# Fitting a nanobody to a Pseudomonas thioredoxin family protein

This site on a thioredoxin family protein from Pseudomonas poses a problem of mixed chemistry. Its helices and loops set greasy side chains beside charged and polar ones, so a binder must cover the former without stranding the latter. All structures and binding outcomes here are a model's informed guesses, not measurements.

Target: MPEMTILEDVQAARQQLQPVPRPRPCVVLLHVEHCPPCKQLHPEVERVARVTPDVDFFSFQAEGQDALCEELGVVGFPAQVFTDCQGNQNAVVGTNWTRINSALDKLLPEHLRLKPRSP

Starting nanobody: QVQLQESGGGLVQAGGSLRLSCAVSGSVFNILFMDWYRQAPGKQRELVASLFNERLTYYADSVKGRFTITRDNAKNTVYLQMNSLKPEDTAVYYCHALGLFSEDDERTYDYWGQGTQVTVSS

Predicted structure:
Amino acid sequence: MPEMTILEDVQAARQQLQPVPRPRPCVVLLHVEHCPPCKQLHPEVERVARVTPDVDFFSFQAEGQDALCEELGVVGFPAQVFTDCQGNQNAVVGTNWTRINSALDKLLPEHLRLKPRSP
Amino acid sequence: QVQLQESGGGLVQAGGSLRLSCAVSGSVFNILFMDWYRQAPGKQRELVASLFNERLTYYADSVKGRFTITRDNAKNTVYLQMNSLKPEDTAVYYCHALGLFSEDDERTYDYWGQGTQVTVSS
Repeated sequence: MPEMTILEDVQAARQQLQPVPRPRPCVVLLHVEHCPPCKQLHPEVERVARVTPDVDFFSFQAEGQDALCEELGVVGFPAQVFTDCQGNQNAVVGTNWTRINSALDKLLPEHLRLKPRSP
Repeated sequence: QVQLQESGGGLVQAGGSLRLSCAVSGSVFNILFMDWYRQAPGKQRELVASLFNERLTYYADSVKGRFTITRDNAKNTVYLQMNSLKPEDTAVYYCHALGLFSEDDERTYDYWGQGTQVTVSS
């Protein structure tokens, strides 16, 4: 079974991307075709999903979805939109794991938070 | 550059235990995942256990409750404790790291050990 739920249309994506309170935090991975960084990042995020079962992970192919991306402030791909249980959202564009880990930490209880990187 | 060296494999009776070690040497900016994979003869390499950012673990269903992955930060070494071993666990076990080479490089890199043989007799 895939570790991420594939969102098949923009209405499904908008439902998960609503900045409203929810019982579980979530991450939506936005990707497009012919995107080598997307192909590199996707399996890495799937691995994170396996180790963070309290967080819901989704993927959505955002080709042609300029209106959605503008609303989210997403200016490139891959991008991940992190939404906590209060509906607070942060987007990380690209593959920088320092930024990705920082956003993920905000979704986790303090005792499960990721260790800071060494210089 | 970065080298992973496994040790601790060998022959053990079913029901026995082994502890595999993976020593990490060389320069790496940050390790996201430390993993153990295994490959039995004629089969594809499969993920056995993962350690994400030193705290969060994953285990394949076939080894849950029997295998434990841990890390010793002082020795820069990752371990796989394998208990209640079965003949089905016979394989070459590989240490793997997914990491960042430098802060300026946003790409991740895979690093693989050479493997250590584990043989579990009936």

Residues are numbered sequentially along each chain, not by an antibody scheme. Edits are always in the binder, and each variant is compared with the parent, the best design so far.

## CDR1 and CDR2 against the helices

Q: The binder's Asn53 hydrogen-bonds to target Asn101 and rests on Leu114, while its Tyr58 lies against target Arg50. Which direction does predicted binding move with N53Q and Y58I?

A: Sharply downward, leaving no reliable pose. Glutamine's extra length may misplace the amide, and isoleucine offers arginine no flat ring, but either edit could be responsible.

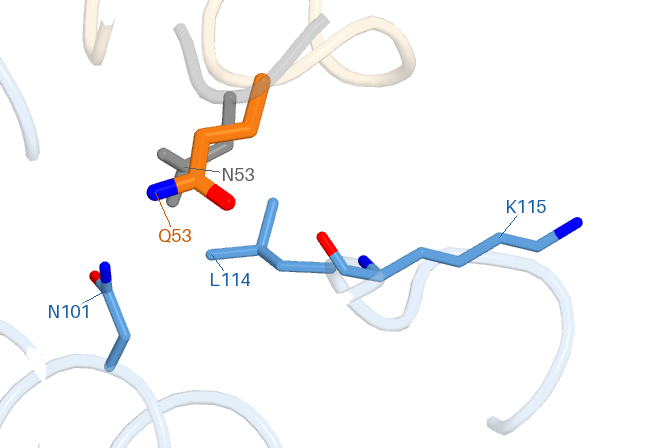
N53Q near target Asn101, Leu114 and Lys115, with the old side chain gray, the new one orange and the target's residues blue. The close-ups each come from a single predicted structure, whose polar contacts are dashed; the discussion ignores those that don't recur across predictions.

Q: The binder's Phe33 sits on target Arg47 and Val48, and its Thr57 grazes target Val51. Is F33R with T57R a predicted upgrade over the parent?

A: No, it's a steep downgrade, and the model cannot place the binder with confidence. Both edits add positive charge near a helix bearing Arg47 and Arg50, so repulsion may compound the loss of the ring.

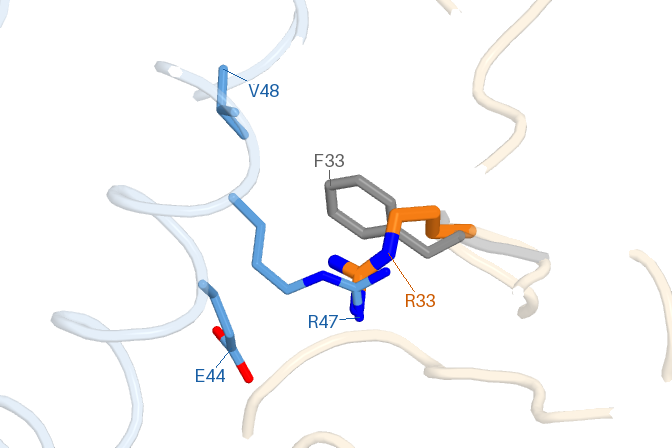
F33R near target Glu44, Arg47 and Val48, with the variant laid onto the parent's pose.

Q: Besides Phe33 on target Arg47 and Val48, the binder has Leu100 in CDR3 against target Trp97. How is the variant with F33I and L100V expected to fare?

A: It fares far worse, with no dependable pose. Both replacements are smaller and branch close to the backbone, so they may fill the space poorly despite staying hydrophobic.

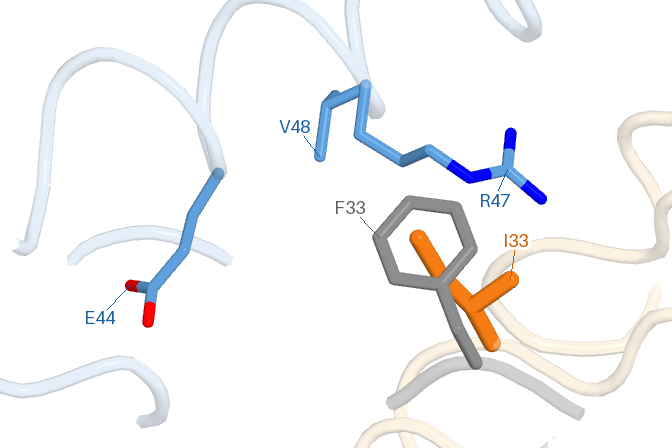
F33I beside target Glu44, Arg47 and Val48.

## CDR3 and the target's loops

Q: The binder's Phe101 has no lasting target contact, while its Glu106 makes a backbone hydrogen bond with target Thr95 and leans on Asn96. Does the variant with F101R and E106D gain or lose predicted affinity?

A: It gains affinity and becomes the parent. Asp106 has backbone hydrogen bonds with target Gln40 and Thr95, and the binder's Glu103 gains others with target Asn96 and Thr98, though some packing elsewhere is lost. Arg101 still has no steady partner. The pair may help CDR3 settle against the target, but neither edit can be credited alone.

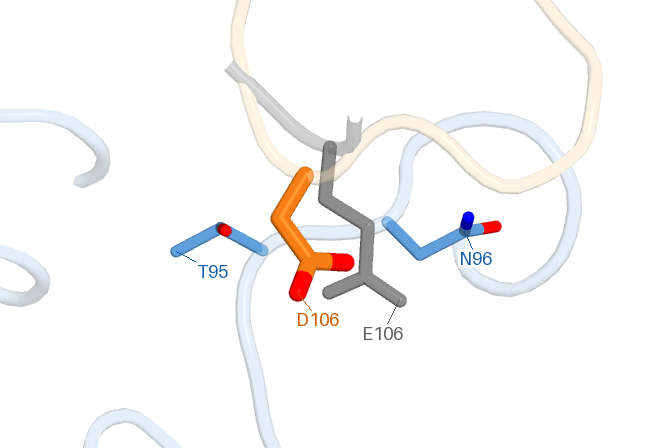
E106D beside target Thr95 and Asn96.

Q: The binder's Asn53 still bonds to target Asn101, and its Asp104 brushes target Asn96. Weaker or stronger in the prediction: the binder with N53D and D104A?

A: Much weaker. Asp53 keeps the Leu114 contact but trades the Asn101 bond for a salt bridge with target Arg117. Ala104 has no steady contact, and its CDR3 neighbours lose backbone bonds with target Asn96 and Thr98. The salt bridge apparently cannot repay these losses.

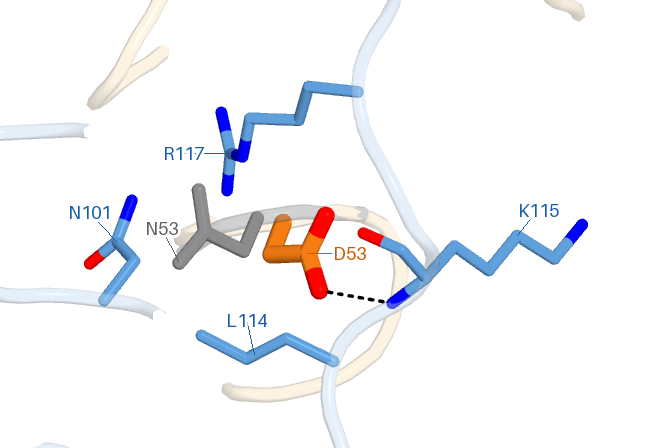
N53D among target Asn101, Leu114, Lys115 and Arg117.

## The hydrophobic patch and its borders

Q: The binder's Leu32 rests on target Trp97, and its Phe52 nestles among target Val48, Val51 and Leu104. Statement: L32I with F52L would impair predicted recognition. True?

A: True, and severely; no trustworthy pose emerges. Leucine may be too small to span the patch that the ring covers, and isoleucine's different branching could disturb the fit against Trp97.

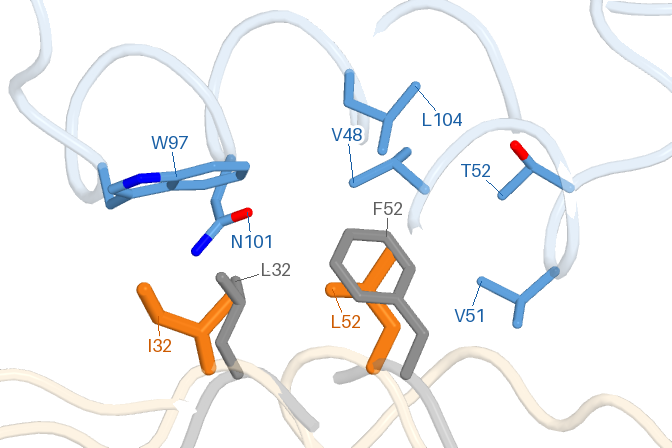
F52L and L32I, with target Val48, Val51, Trp97 and Leu104.

Q: The binder's Asn30 skims target Asn101, and its Leu98 lightly touches target Glu44 and Arg47. Which way does computed binding move with N30S and L98N?

A: Far downward. Ser30 has no steady contact and Asn98 only grazes Arg47. Some CDR2 packing shifts, and hydrogen bonds vanish between the binder's Ser50 and target Arg47 and between its Glu103 and target Asn96. Lightly engaged residues may therefore matter by positioning their neighbours.

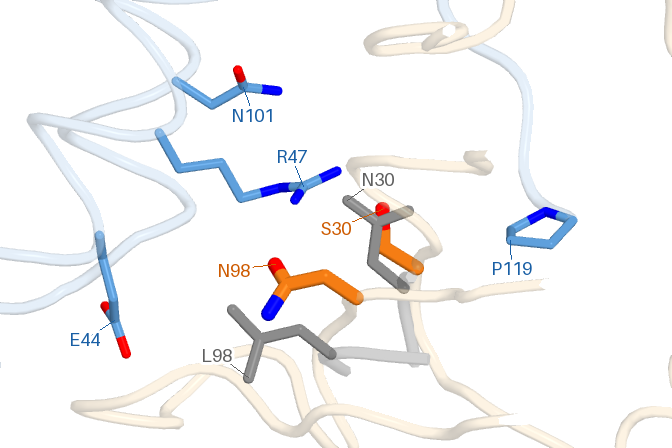
L98N and N30S, with target Glu44, Arg47 and Asn101.

Q: The binder's Phe33 covers target Arg47 and Val48, and its Leu100 meets target Trp97. Are F33L and L100K a predicted upgrade?

A: No, they are a large downgrade, with the pose left uncertain. Leucine lacks the flat face that can lie along an arginine, while lysine brings charge to a hydrophobic contact. Either could be costly.

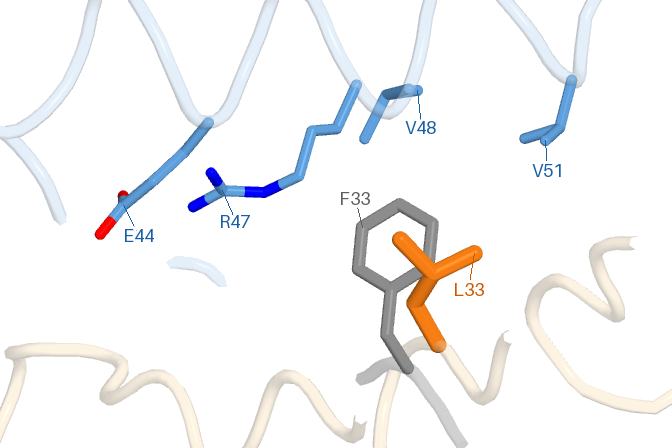
F33L near target Glu44, Arg47, Val48 and Val51.

Q: The binder's Phe52 contacts target Val48, Val51 and Leu104. Its Arg55 lies along target Leu112, Arg113 and Lys115, bonding to the Arg113 backbone. How does the variant with F52L and R55Y fare in the model?

A: It fares much worse, again without a credible pose. F52L is common to two such results, which casts suspicion on it, although a rigid tyrosine may also follow the target's loop less well than arginine.

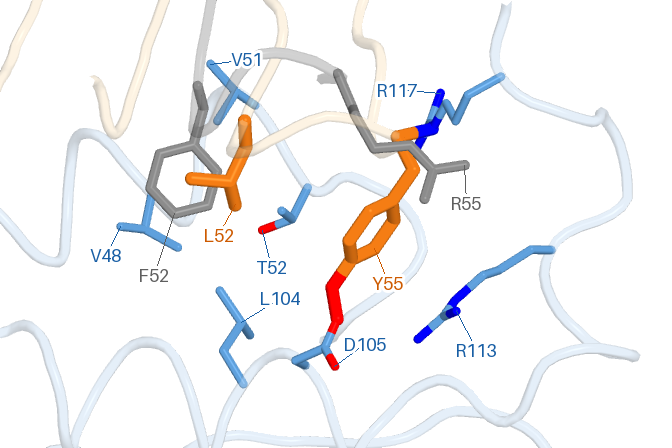
R55Y and F52L, with target Val48, Val51, Leu104 and Arg113.

Q: The binder's Asn30 just reaches target Asn101, and its Leu100 presses on target Trp97. Is the variant with N30R and L100V predicted to gain or lose affinity?

A: It gains affinity and is carried forward as the parent. Arg30 lies against target Leu114, plausibly using its long hydrocarbon stem. Val100 only brushes Trp97, but the binder's Phe52 regains contact with that ring and its Leu98 with target Glu44, while some backbone bonds elsewhere lapse. A smaller residue at 100 may let its neighbours settle. The result also points to F33I as the likelier culprit in the earlier pairing with L100V.

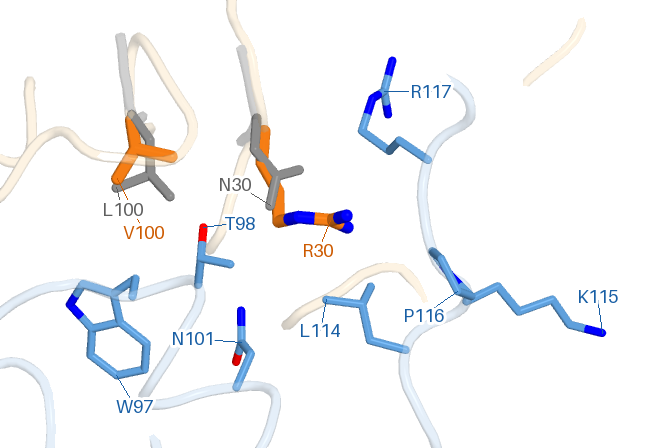
N30R and L100V, with target Trp97, Asn101 and Leu114.

Q: The binder's Phe33 remains on target Arg47 and Val48, with its Asp104 at the fringe of target Asn96. Weaker or stronger, as modelled: the binder with F33M and D104S?

A: Far weaker. Met33 touches the same target residues, while Ser104 has no lasting contact. Target Arg47 switches its salt bridge from the binder's Asp35 to Asp110, and the binder's Arg30 leaves target Leu114. Flexible methionine may hold this arrangement less firmly than a ring, though D104S could contribute.

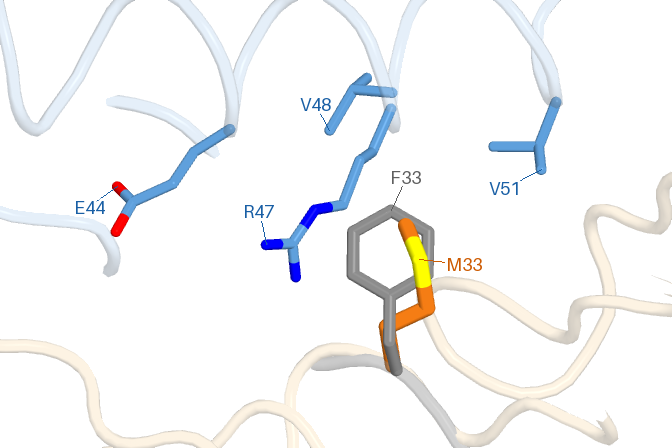
F33M against target Arg47 and Val48, with Glu44 and Val51 nearby.

Q: The binder's Phe33 contacts target Arg47 and Val48, and its Asn53 contacts target Asn101 and Leu114. Statement: F33I with N53S would impair computed recognition. True?

A: True, to a large degree, and the pose becomes unreliable. Isoleucine again removes the ring, and serine may be too short to reach Asn101.

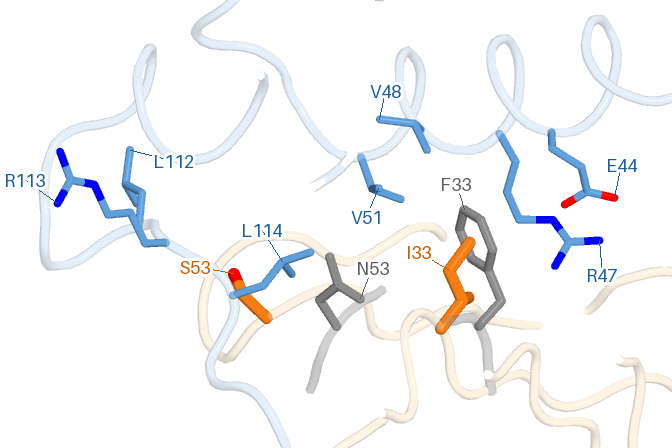
F33I and N53S, with target Arg47, Val48 and Leu114.

## Contacts along the rim

Q: The binder's Arg30 rests on target Leu114, and its Asp106 has backbone bonds with target Gln40 and Thr95. Where does predicted binding go with R30N and D106Q?

A: Downward. Asn30 merely grazes target Asn101, and Gln106 leans on target Asn96 without the old bonds. The binder's Glu103 also loses its backbone bonds. The longer residue at 106 may unsettle CDR3, but the reversal at 30 confounds that reading.

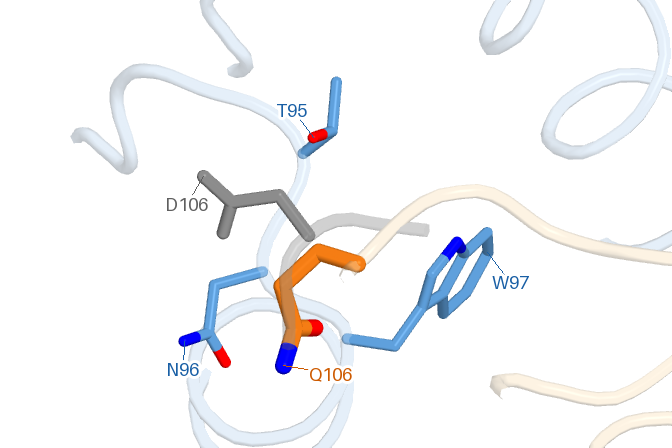
D106Q beside target Thr95, Asn96 and Trp97.

Q: The binder's Phe33 lies on target Arg47 and Val48, and its Leu98 on target Glu44. Is F33Y with L98N expected to be an upgrade?

A: No, it's a major downgrade, with no convincing pose. Tyrosine keeps the ring, but its hydroxyl may not fit. L98N has already appeared in a much poorer variant, so tyrosine cannot be blamed with certainty.

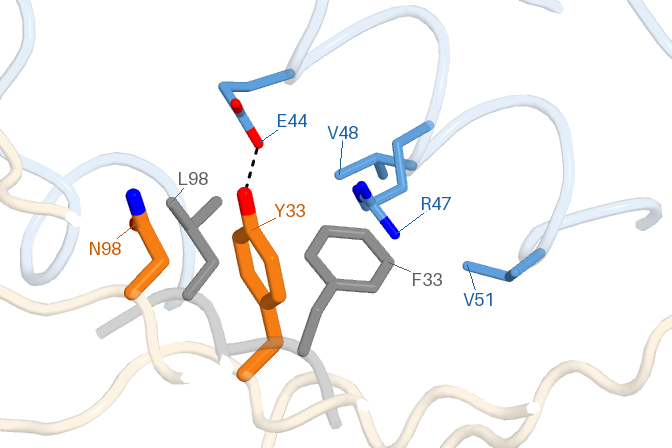
F33Y and L98N, with target Glu44, Arg47 and Val48.

Q: The binder's Arg30 touches target Leu114, and its Tyr58 touches target Arg50. How is the variant with R30K and Y58S predicted to fare?

A: It fares about equally, and the parent stays. Lys30 skims target Asn101 and Leu114, and Ser58 meets target Val51. Lysine may be a fair substitute for arginine, and the ring at 58 seems dispensable here. That shifts suspicion toward N53Q in the first variant.

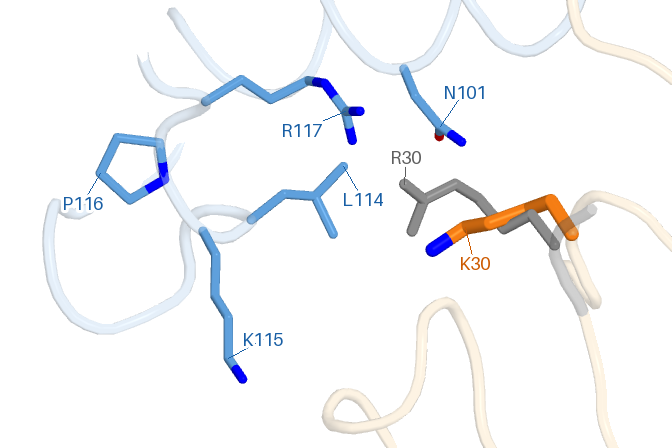
R30K near target Asn101, Leu114 and Arg117.

Q: The parent has Arg30 on target Leu114 and Asp106 making backbone bonds with target Gln40 and Thr95. Does the variant with R30Y and D106L gain or lose modelled affinity?

A: It loses a great deal. Tyr30 lies on target Trp97 and bonds to the backbone of Trp97 and Thr98, while the binder's Phe52 loses its Trp97 contact. Leu106 rests on target Asn96 without the old bonds. Tyrosine may intrude on existing packing, and leucine may suit this polar loop poorly.

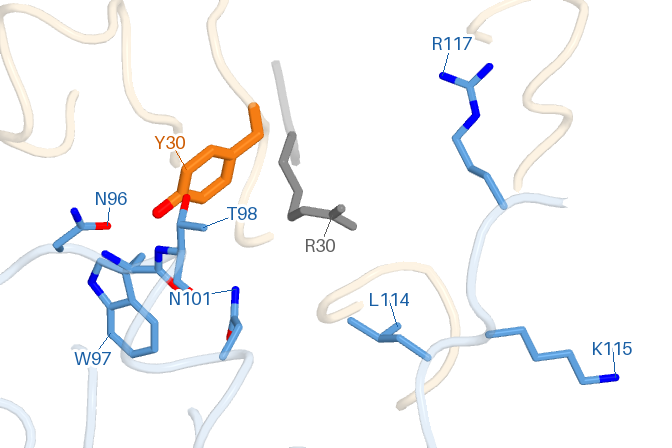
R30Y near target Trp97, Thr98 and Leu114.

Q: The binder's Val100 brushes target Trp97, and its Thr108 touches and hydrogen-bonds to target Glu44. Weaker or stronger, by prediction: the binder with V100L and T108K?

A: Much weaker. Both new residues press on Trp97, and Lys108 forms a salt bridge with Glu44. However, the binder's Leu98 leaves Glu44 and its Asp106 loses its backbone bonds. The added bulk may push CDR3 out of place.

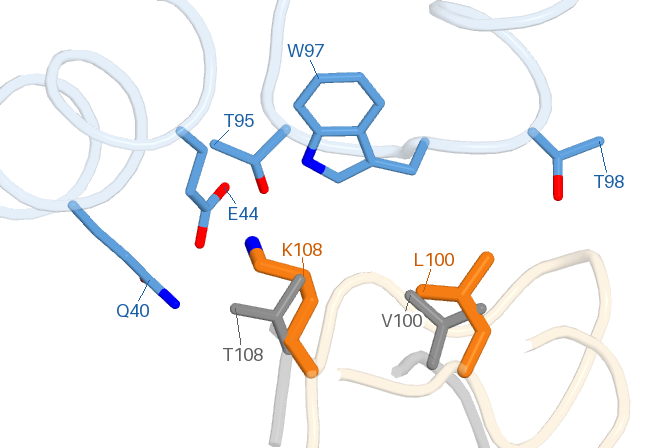
T108K and V100L, with target Gln40, Glu44, Thr95 and Trp97.

## What this target wants

The best design carries N30R, L100V, F101R and E106D. It has a confidently modelled interface and is predicted to bind far better than the start.

Final nanobody: QVQLQESGGGLVQAGGSLRLSCAVSGSVFRILFMDWYRQAPGKQRELVASLFNERLTYYADSVKGRFTITRDNAKNTVYLQMNSLKPEDTAVYYCHALGVRSEDDDRTYDYWGQGTQVTVSS

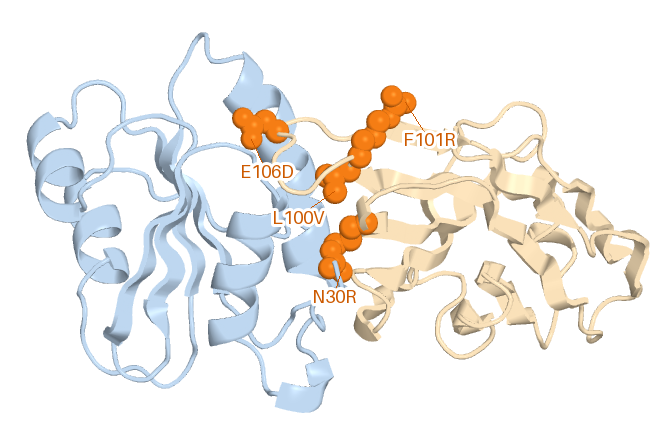
The final complex, with the target pale blue, the binder pale orange and side chains that differ from the start as orange spheres.

Because the edits come in pairs, preferences at single positions are inferences. The predictions favor a core of the binder's Phe33 on target Arg47 and Val48, and its Phe52 among target Val48, Val51, Trp97 and Leu104, flanked by leucines at binder positions 32, 56 and 98. They also favor specific polar partners: the binder's Asp35 and Ser50 for target Arg47, its Asn53 for target Asn101, and its Thr108 for target Glu44.

At the rim, they favor a long basic side chain at binder position 30, a compact Val100, and Asp106 in a CDR3 that keeps its backbone bonds with target Gln40, Thr95, Asn96 and Thr98. Position 58 appears more forgiving. They disfavor replacing either core phenylalanine or Asn53, crowding target Trp97, and adding a salt bridge at the expense of established hydrogen bonds.